Client: The target is the DUF559 domain-containing protein from Staphylococcus simulans: MRLLEEEDVLKKSKEDVKKLIEDIEKLMFNDLIYTNVFYGTTILDKCQSPIEQLYILYLNYYVNSGTDFKINILPQFVINTRGGKYKVDFHVRVSQSFVITNDSGTKYFERSTSLCIECDGHDFHEKTKQQVQKDKQRERDIISNGYTIIRFTGSEIFNSPIKCARETTRILEEMIERKGFKKIDVD

The starting minibinder is: MTMFELLLMIVLQDSAEAEEYFEQLKEKVARVRYYHRAGDPRRARRAHRALTDLVEDILEDYKRENQ

The predicted pose of the binder on its target:
Amino acid sequence: MRLLEEEDVLKKSKEDVKKLIEDIEKLMFNDLIYTNVFYGTTILDKCQSPIEQLYILYLNYYVNSGTDFKINILPQFVINTRGGKYKVDFHVRVSQSFVITNDSGTKYFERSTSLCIECDGHDFHEKTKQQVQKDKQRERDIISNGYTIIRFTGSEIFNSPIKCARETTRILEEMIERKGFKKIDVD
Amino acid sequence: MTMFELLLMIVLQDSAEAEEYFEQLKEKVARVRYYHRAGDPRRARRAHRALTDLVEDILEDYKRENQ
């Protein structure tokens, strides 16, 4: 028996690679299916574009794969403001909770934050001056109603939906860290 | 090109880096499967995130190197 060398440990076959990548795709797709509801008023059915669908599938997957968040997603979320009635692509609420159990009993604590998300088209240089002004006014109206809003381009989402999901999650983590846990009275 | 098609192309490369990606991806997949079978949902979720993060890291490294 010869000693193991670096080349012996590192060799792969084309078939082994193809199988591995297929397995990864299946694992991530099955987890996406498991974590998403496709009946009736499912999130995917309410999306207005494939880019929105791609983004929200990977956000939900990423959040449920690696955080202790409970996530609630509302597609085509309506915000009524004095300046207009606006529809954002997604409203996302995340929450964290924990339980303390001692001789005095069980106490439940929770904190949450929310975020509005837009999946924009890629026509930044084709927008008219009037459209840009309307977009900025819309954003101010949304913010003045107490919503935080972020935007991703279709190109960003198409090129890496996971990167967009990671960034969204980081933002939500930063936002929720600024919230205090509140005791929830279950009785 | 989908992210999985790009990942396939990267890992198929005949290089030490691609061999290392292959072994790392295999380990992450094995961890996902292990904790799923063990019925440990918290660790299974962490294993899924580790796999997802590795996939994105590989793709970002490739894109950065080929700018």
């Amino acid at each position: 028996m010869r000693l193991l060398e670096e080349e012996d440990v590192l060799k792969k076959s084309k078939e082994d690679v193809k199988k591995l990548i297929e397995d990864i795709e299946k694992l991530m797709f099955n987890d996406l299916i498991y974590t998403n509801v496709f009946y009736g008023t499912t999130i995917l059915d309410k999306c207005q574009s494939p880019i929105e669908q791609l983004y929200i599938l990977y956000l939900n997957y990423y959040v449920n794969s690696g955080t202790d968040f409970k996530i609630n997603i509302l597609p085509q979320f309506v915000i009524n403001t004095r300046g207009g009635k606006y529809k954002v692509d997604f409203h996302v609420r995340v929450s964290q909770s924990f339980v303390i159990t001692n001789d005095s009993g069980t106490k439940y604590f929770e904190r949450s934050t929310s975020l509005c998300i837009e999946c924009d088209g890629h026509d930044f240089h084709e927008k008219t001056k009037q459209q840009v002004q309307k977009d900025k006014q819309r954003e101010r109206d949304i913010i003045s109603n107490g919503y935080t809003i972020i935007r991703f381009t279709g190109s960003e989402i198409f090129n890496s939906p996971i990167k967009c999901a990671r960034e969204t999650t980081r933002i939500l983590e930063e936002m929720i860290e600024r919230k205090g846990f509140k005791k929830i009275d279950v009785d | 090109m989908t992210m999985f098609e790009l990942l396939l192309m990267i890992v198929l490369q005949d290089s030490a880096e691609a061999e290392e990606y292959f072994e790392q991806l295999k380990e992450k997949v094995a961890r996902v499967r292990y904790y799923h079978r063990a019925g440990d949902p918290r660790r299974a979720r962490r294993a899924h995130r580790a796999l997802t993060d590795l996939v994105e890291d590989i793709l970002e490294d490739y894109k950065r190197e080929n700018q």

Consultant: Every structure here is computed, and each change in binding reflects how a prediction model rates that variant's interface, not a measurement.

Client: What does D57P do to the binder?

Consultant: It is predicted to weaken binding greatly. D57, in helix 3, forms a salt bridge with the target's R166, and the mutant has no reliable pose. Proline removes the charge and cannot donate a backbone hydrogen bond, so it probably disrupts the helix too. The starting design remains the current lead.

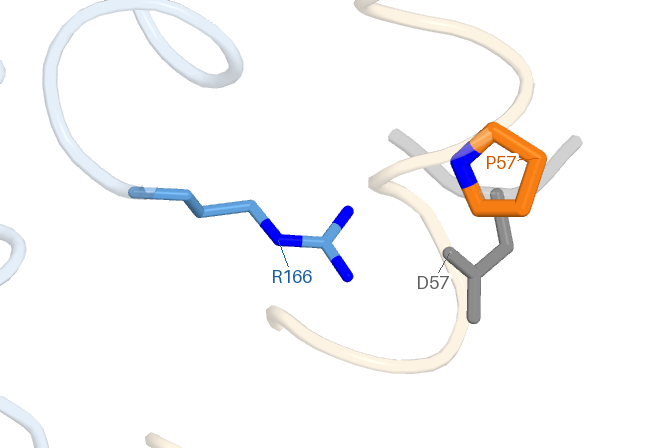
D57P near target R166, overlaid on the earlier design's pose, with the old side chain gray, the new one orange and target residues blue. Only one of the repeated predictions is pictured each time, with dashes for its possible hydrogen bonds; the discussion ignores those that don't recur across predictions.

Client: And A18W?

Consultant: That is expected to reduce affinity, so it is dropped. A18, in helix 2, only grazes the target's K12. With tryptophan the complex cannot be modelled with confidence, perhaps because the large ring lacks room.

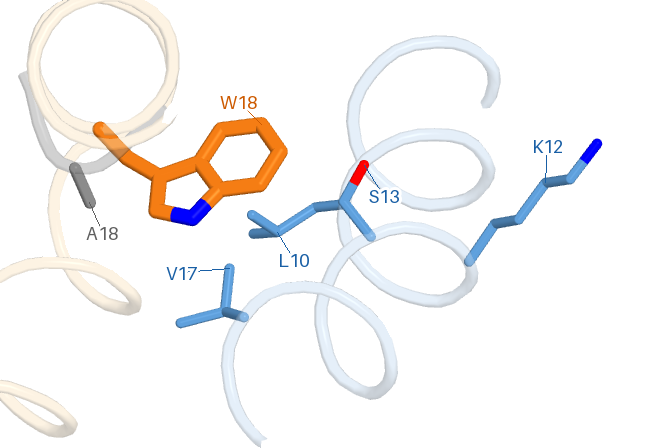
A18W with target L10, K12, S13 and V17.

Client: What about L8V together with L51D?

Consultant: The predicted effect is strongly negative, and neither is kept. L8 in helix 1 rests against the target's V17, K18 and I21, while L51 in helix 3 meets its I24. No dependable pose emerges for the mutant. Valine shortens one hydrophobic contact and aspartate puts charge into another, so either could be responsible.

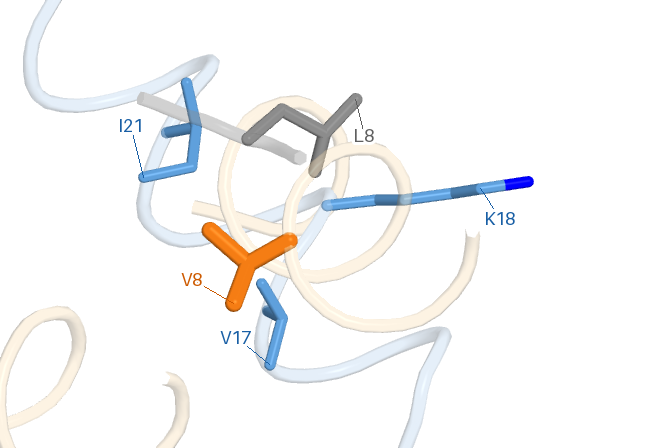
L8V, overlaid on the earlier design's pose, with target V17, K18 and I21.

Client: How does H48S fare?

Consultant: It is predicted to strengthen binding. In helix 3, histidine simply leans on the target's D31, whereas serine hydrogen-bonds to its D31 and Y61. A small hydroxyl group seems to fit these polar partners better. This mutant becomes the current lead.

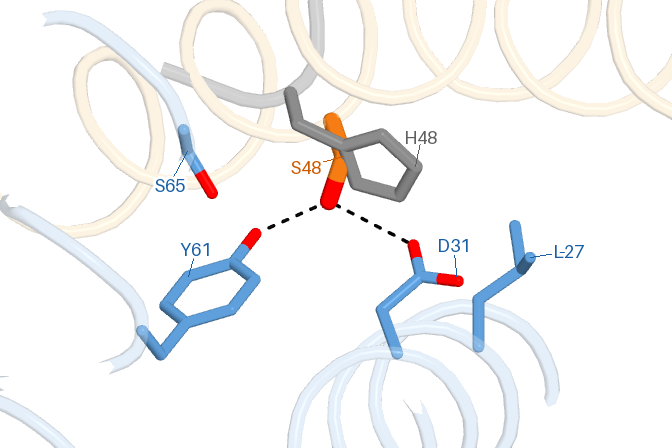
H48S with target L27, D31, Y61 and S65.

Client: Suppose that position changes again, with S48F?

Consultant: Binding is predicted to weaken. Phenylalanine lies against the target's M28 and Y61 but cannot make serine's hydrogen bonds, and the binder's T52 also loses its bond to Y61. The added packing apparently fails to compensate, so S48 stays.

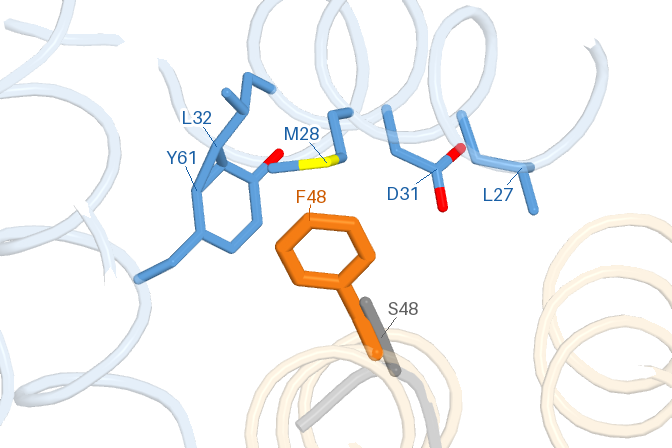
S48F with target L27, M28, D31, L32 and Y61.

Client: What happens with M9E and E56M?

Consultant: The pair is expected to enhance affinity, and both enter the current lead. Position 9, in helix 1, has no lasting target contact either way. In helix 3, M56 gives up glutamate's hydrogen bond to the target's S160 but stays against I162, K163 and R166, where isoleucine and the long basic side chains offer nonpolar surface. The binder's R49 also gains a salt bridge to target E173, and its R45 a hydrogen bond to the backbone of target N64. Neither mutation can be credited alone.

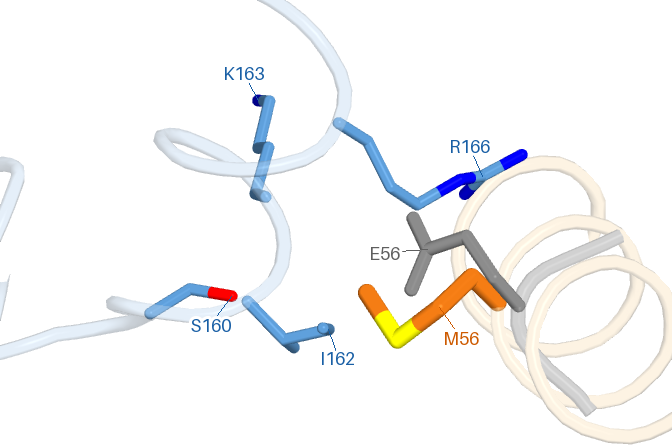
E56M with target S160, I162, K163 and R166.

Client: Does E5A make a difference?

Consultant: Predicted binding is essentially unchanged. Neither side chain at this helix 1 position holds a steady contact with the target, which may explain the tolerance. The current lead keeps E5.

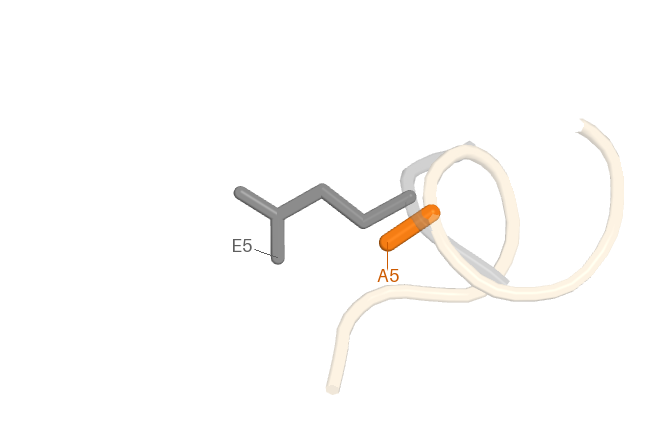
E5A, with no target residue close enough to be drawn.

Client: How about V29A with R45N?

Consultant: The predicted effect is neutral, and neither carries forward. In helix 2, alanine scarcely reaches the target's L20, I24 and L27, which valine covers. In helix 3, N45 stays beside target S65 but loses the bond to N64's backbone. Meanwhile the binder's R33 gains contact with target L27 and its H36 hydrogen-bonds to target D31, possibly offsetting the losses.

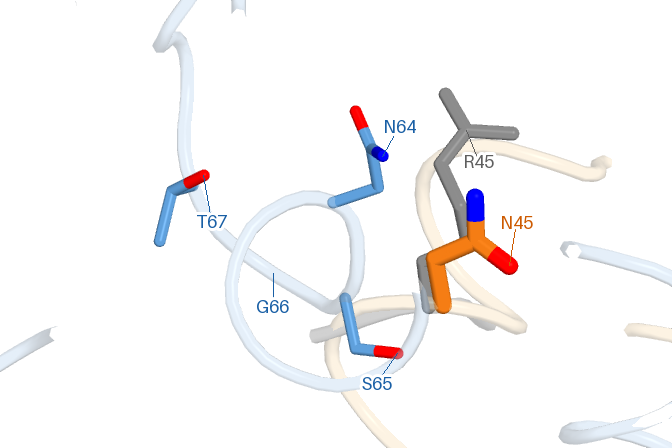
R45N with target N64, S65, G66 and T67.

Client: And A18G with D53E?

Consultant: These are expected to reduce affinity sharply, so both are discarded. G18, like alanine, just brushes the target's K12. D53, in helix 3, hydrogen-bonds to target Y62 and pairs with R166, but glutamate hardly engages either, and the binder's R49 loses its bridge to target E173. Side-chain length may matter as much as charge here, although glycine could also destabilize helix 2.

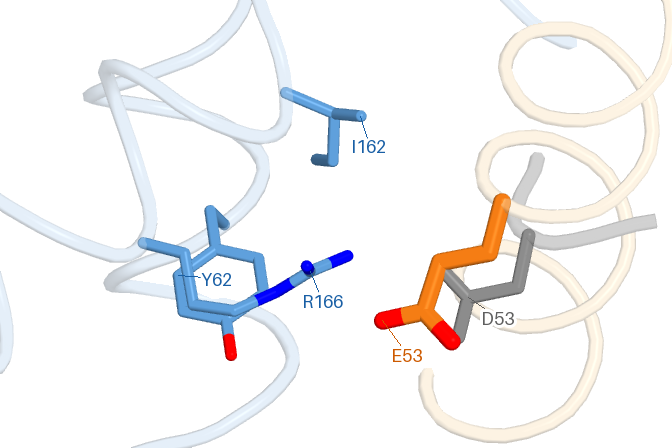
D53E with target Y62, I162 and R166.

Client: What comes of E19D and S48R?

Consultant: Together they are predicted to weaken binding, and the current lead stands. In helix 2, the shorter D19 keeps the salt bridge to the target's K12 but loses the bond to its backbone and the packing against K11 and K12. R48 bonds to the backbone of target L27 instead of to D31, so an opposite charge nearby does not guarantee a salt bridge. Either mutation could account for the decline.

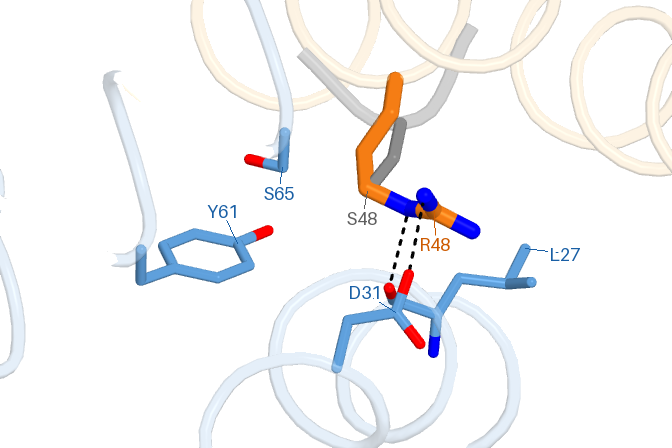
S48R with target L27, D31, Y61 and S65.

Client: What does L51V do on its own?

Consultant: No real change in affinity is expected. Valine keeps the contact with the target's I24 and adds L27, while the binder's V29 loses L27. A smaller hydrophobic residue seems adequate here, but it is not adopted.

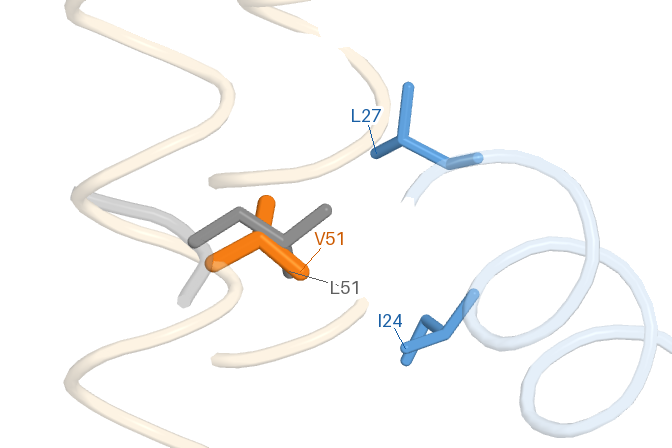
L51V with target I24 and L27.

Client: What about L8E plus M56E?

Consultant: The predicted effect is negative, so L8 and M56 stay. E8 keeps only the target's I21, losing V17 and K18, and charge is probably a poor match for that largely nonpolar patch. E56 recovers its hydrogen bond to target S160, but the binder's links from R45 to target N64 and from R49 to target E173 disappear. The two mutations' shares cannot be separated.

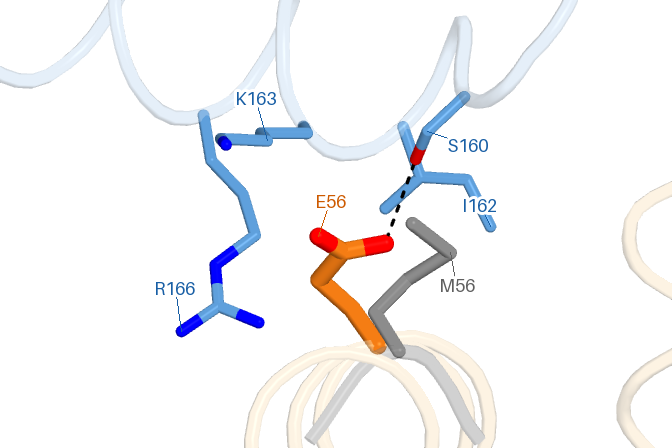
M56E with target S160, I162, K163 and R166.

Client: And E19N?

Consultant: Binding is predicted to stay about level. Asparagine hydrogen-bonds to the target's K12, without glutamate's salt bridge or packing against K11 and K12. A neutral polar group apparently suffices, though the current lead retains E19.

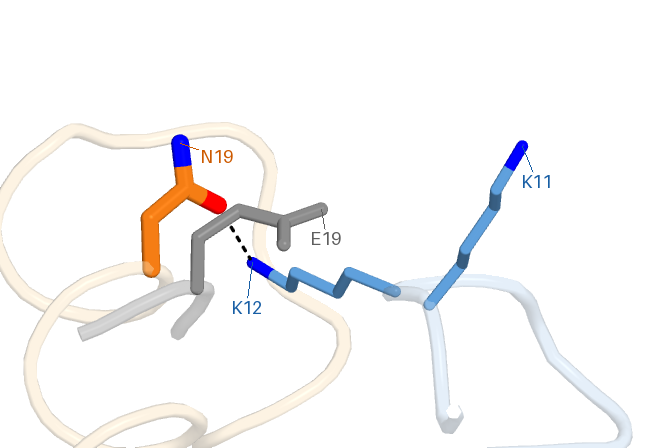
E19N with target K11 and K12.

Client: How does E23F turn out?

Consultant: It leaves expected affinity much the same and is not kept. E23, in helix 2, has no consistent target partner, and phenylalanine only skims the target's L10, probably too lightly to help. The binder's E19 also loses its salt bridge to target K12, at no evident cost.

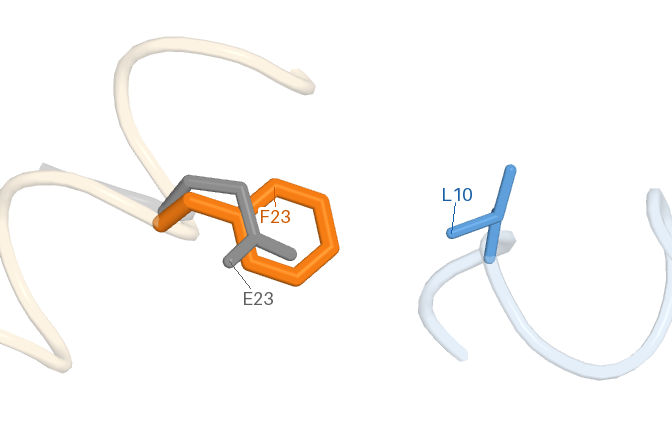
E23F with target L10.

Client: What about R45L?

Consultant: This is expected to enhance affinity, and it becomes the current lead. Leucine gives up the bond to the target's N64 backbone but nestles against D31, Y34, T35 and S65. The binder's P41 also meets target Y34, its R33 meets L27, and its H36 hydrogen-bonds to D31. The broader packing plausibly outweighs the lost bond.

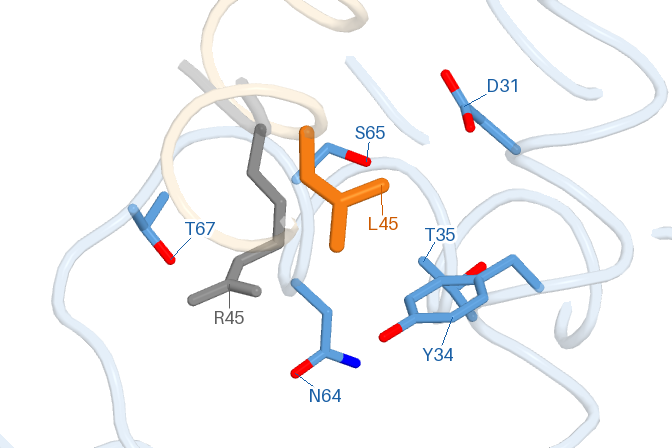
R45L with target D31, Y34, T35, N64, S65 and T67.

Client: And H36R with L45K?

Consultant: The combination is predicted to strengthen binding, and both are kept. In helix 2, R36 replaces histidine's hydrogen bond to the target's D31 with a salt bridge. K45 leaves leucine's patch, bonds to the backbone of target N64 and lies along S65 and G66. The binder's V32 and R33 lose contact with target L27, and its F4 with I21. The new polar links may more than repay that, but neither mutation is tested alone.

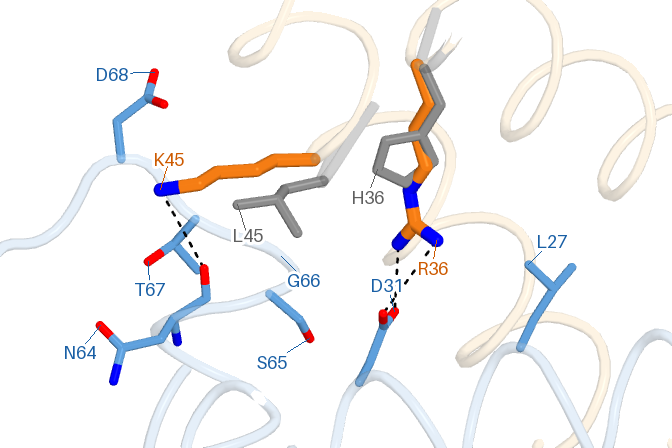
L45K and H36R, with the old binder overlaid on the new pose, near target L27, D31, N64, S65, G66, T67 and D68.

Client: Which design is best overall?

Consultant: That last mutant, which differs from the start by M9E, H36R, R45K, H48S and E56M. Its interface is confidently modelled and its predicted binding is far stronger. Its sequence is: MTMFELLLEIVLQDSAEAEEYFEQLKEKVARVRYYRRAGDPRRAKRASRALTDLVMDILEDYKRENQ

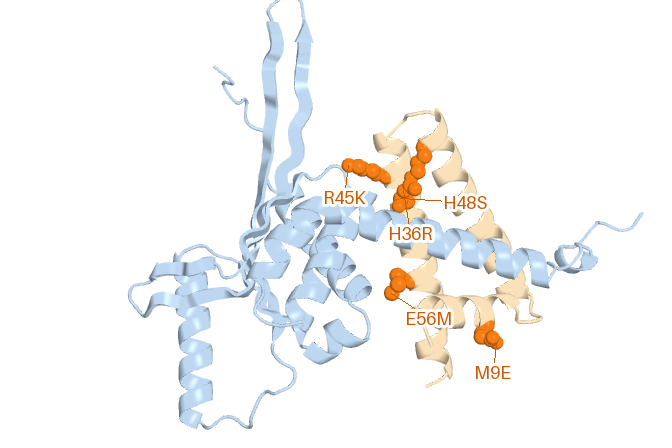
The final complex, with the target pale blue, the binder pale orange and side chains that differ from the start as orange spheres.

Client: So what does this target want from a binder?

Consultant: The predictions favor a hydrophobic center with well-fitted polar contacts around it. The target's V17, L20, I21, I24, L27 and M28 are covered by nonpolar binder residues, including M3, F4, L7, L8, L12, F22, L25, V29 and L51, though many of these are never varied. Valine serves as well as leucine at binder position 51.

Around the target's D31, the predictions favor a small hydrogen-bonding serine at binder position 48, and arginine at 36 combined with lysine at 45. Leucine at 45 also beats the original arginine, through different contacts. Around the target's Y62, I162, R166 and E173, the best design uses R49, D53, M56 and D57, with M56 supported only in combination with other mutations. Near the target's K12, binder position 19 accepts glutamate or asparagine.

The predictions argue against proline at binder position 57, tryptophan at 18 and phenylalanine at 48. Paired mutations also suggest avoiding charge at 8 or 51, arginine at 48 and a longer acid at 53. The mutations tried at 5 and 23, which hardly reach the target, offer no predicted gain.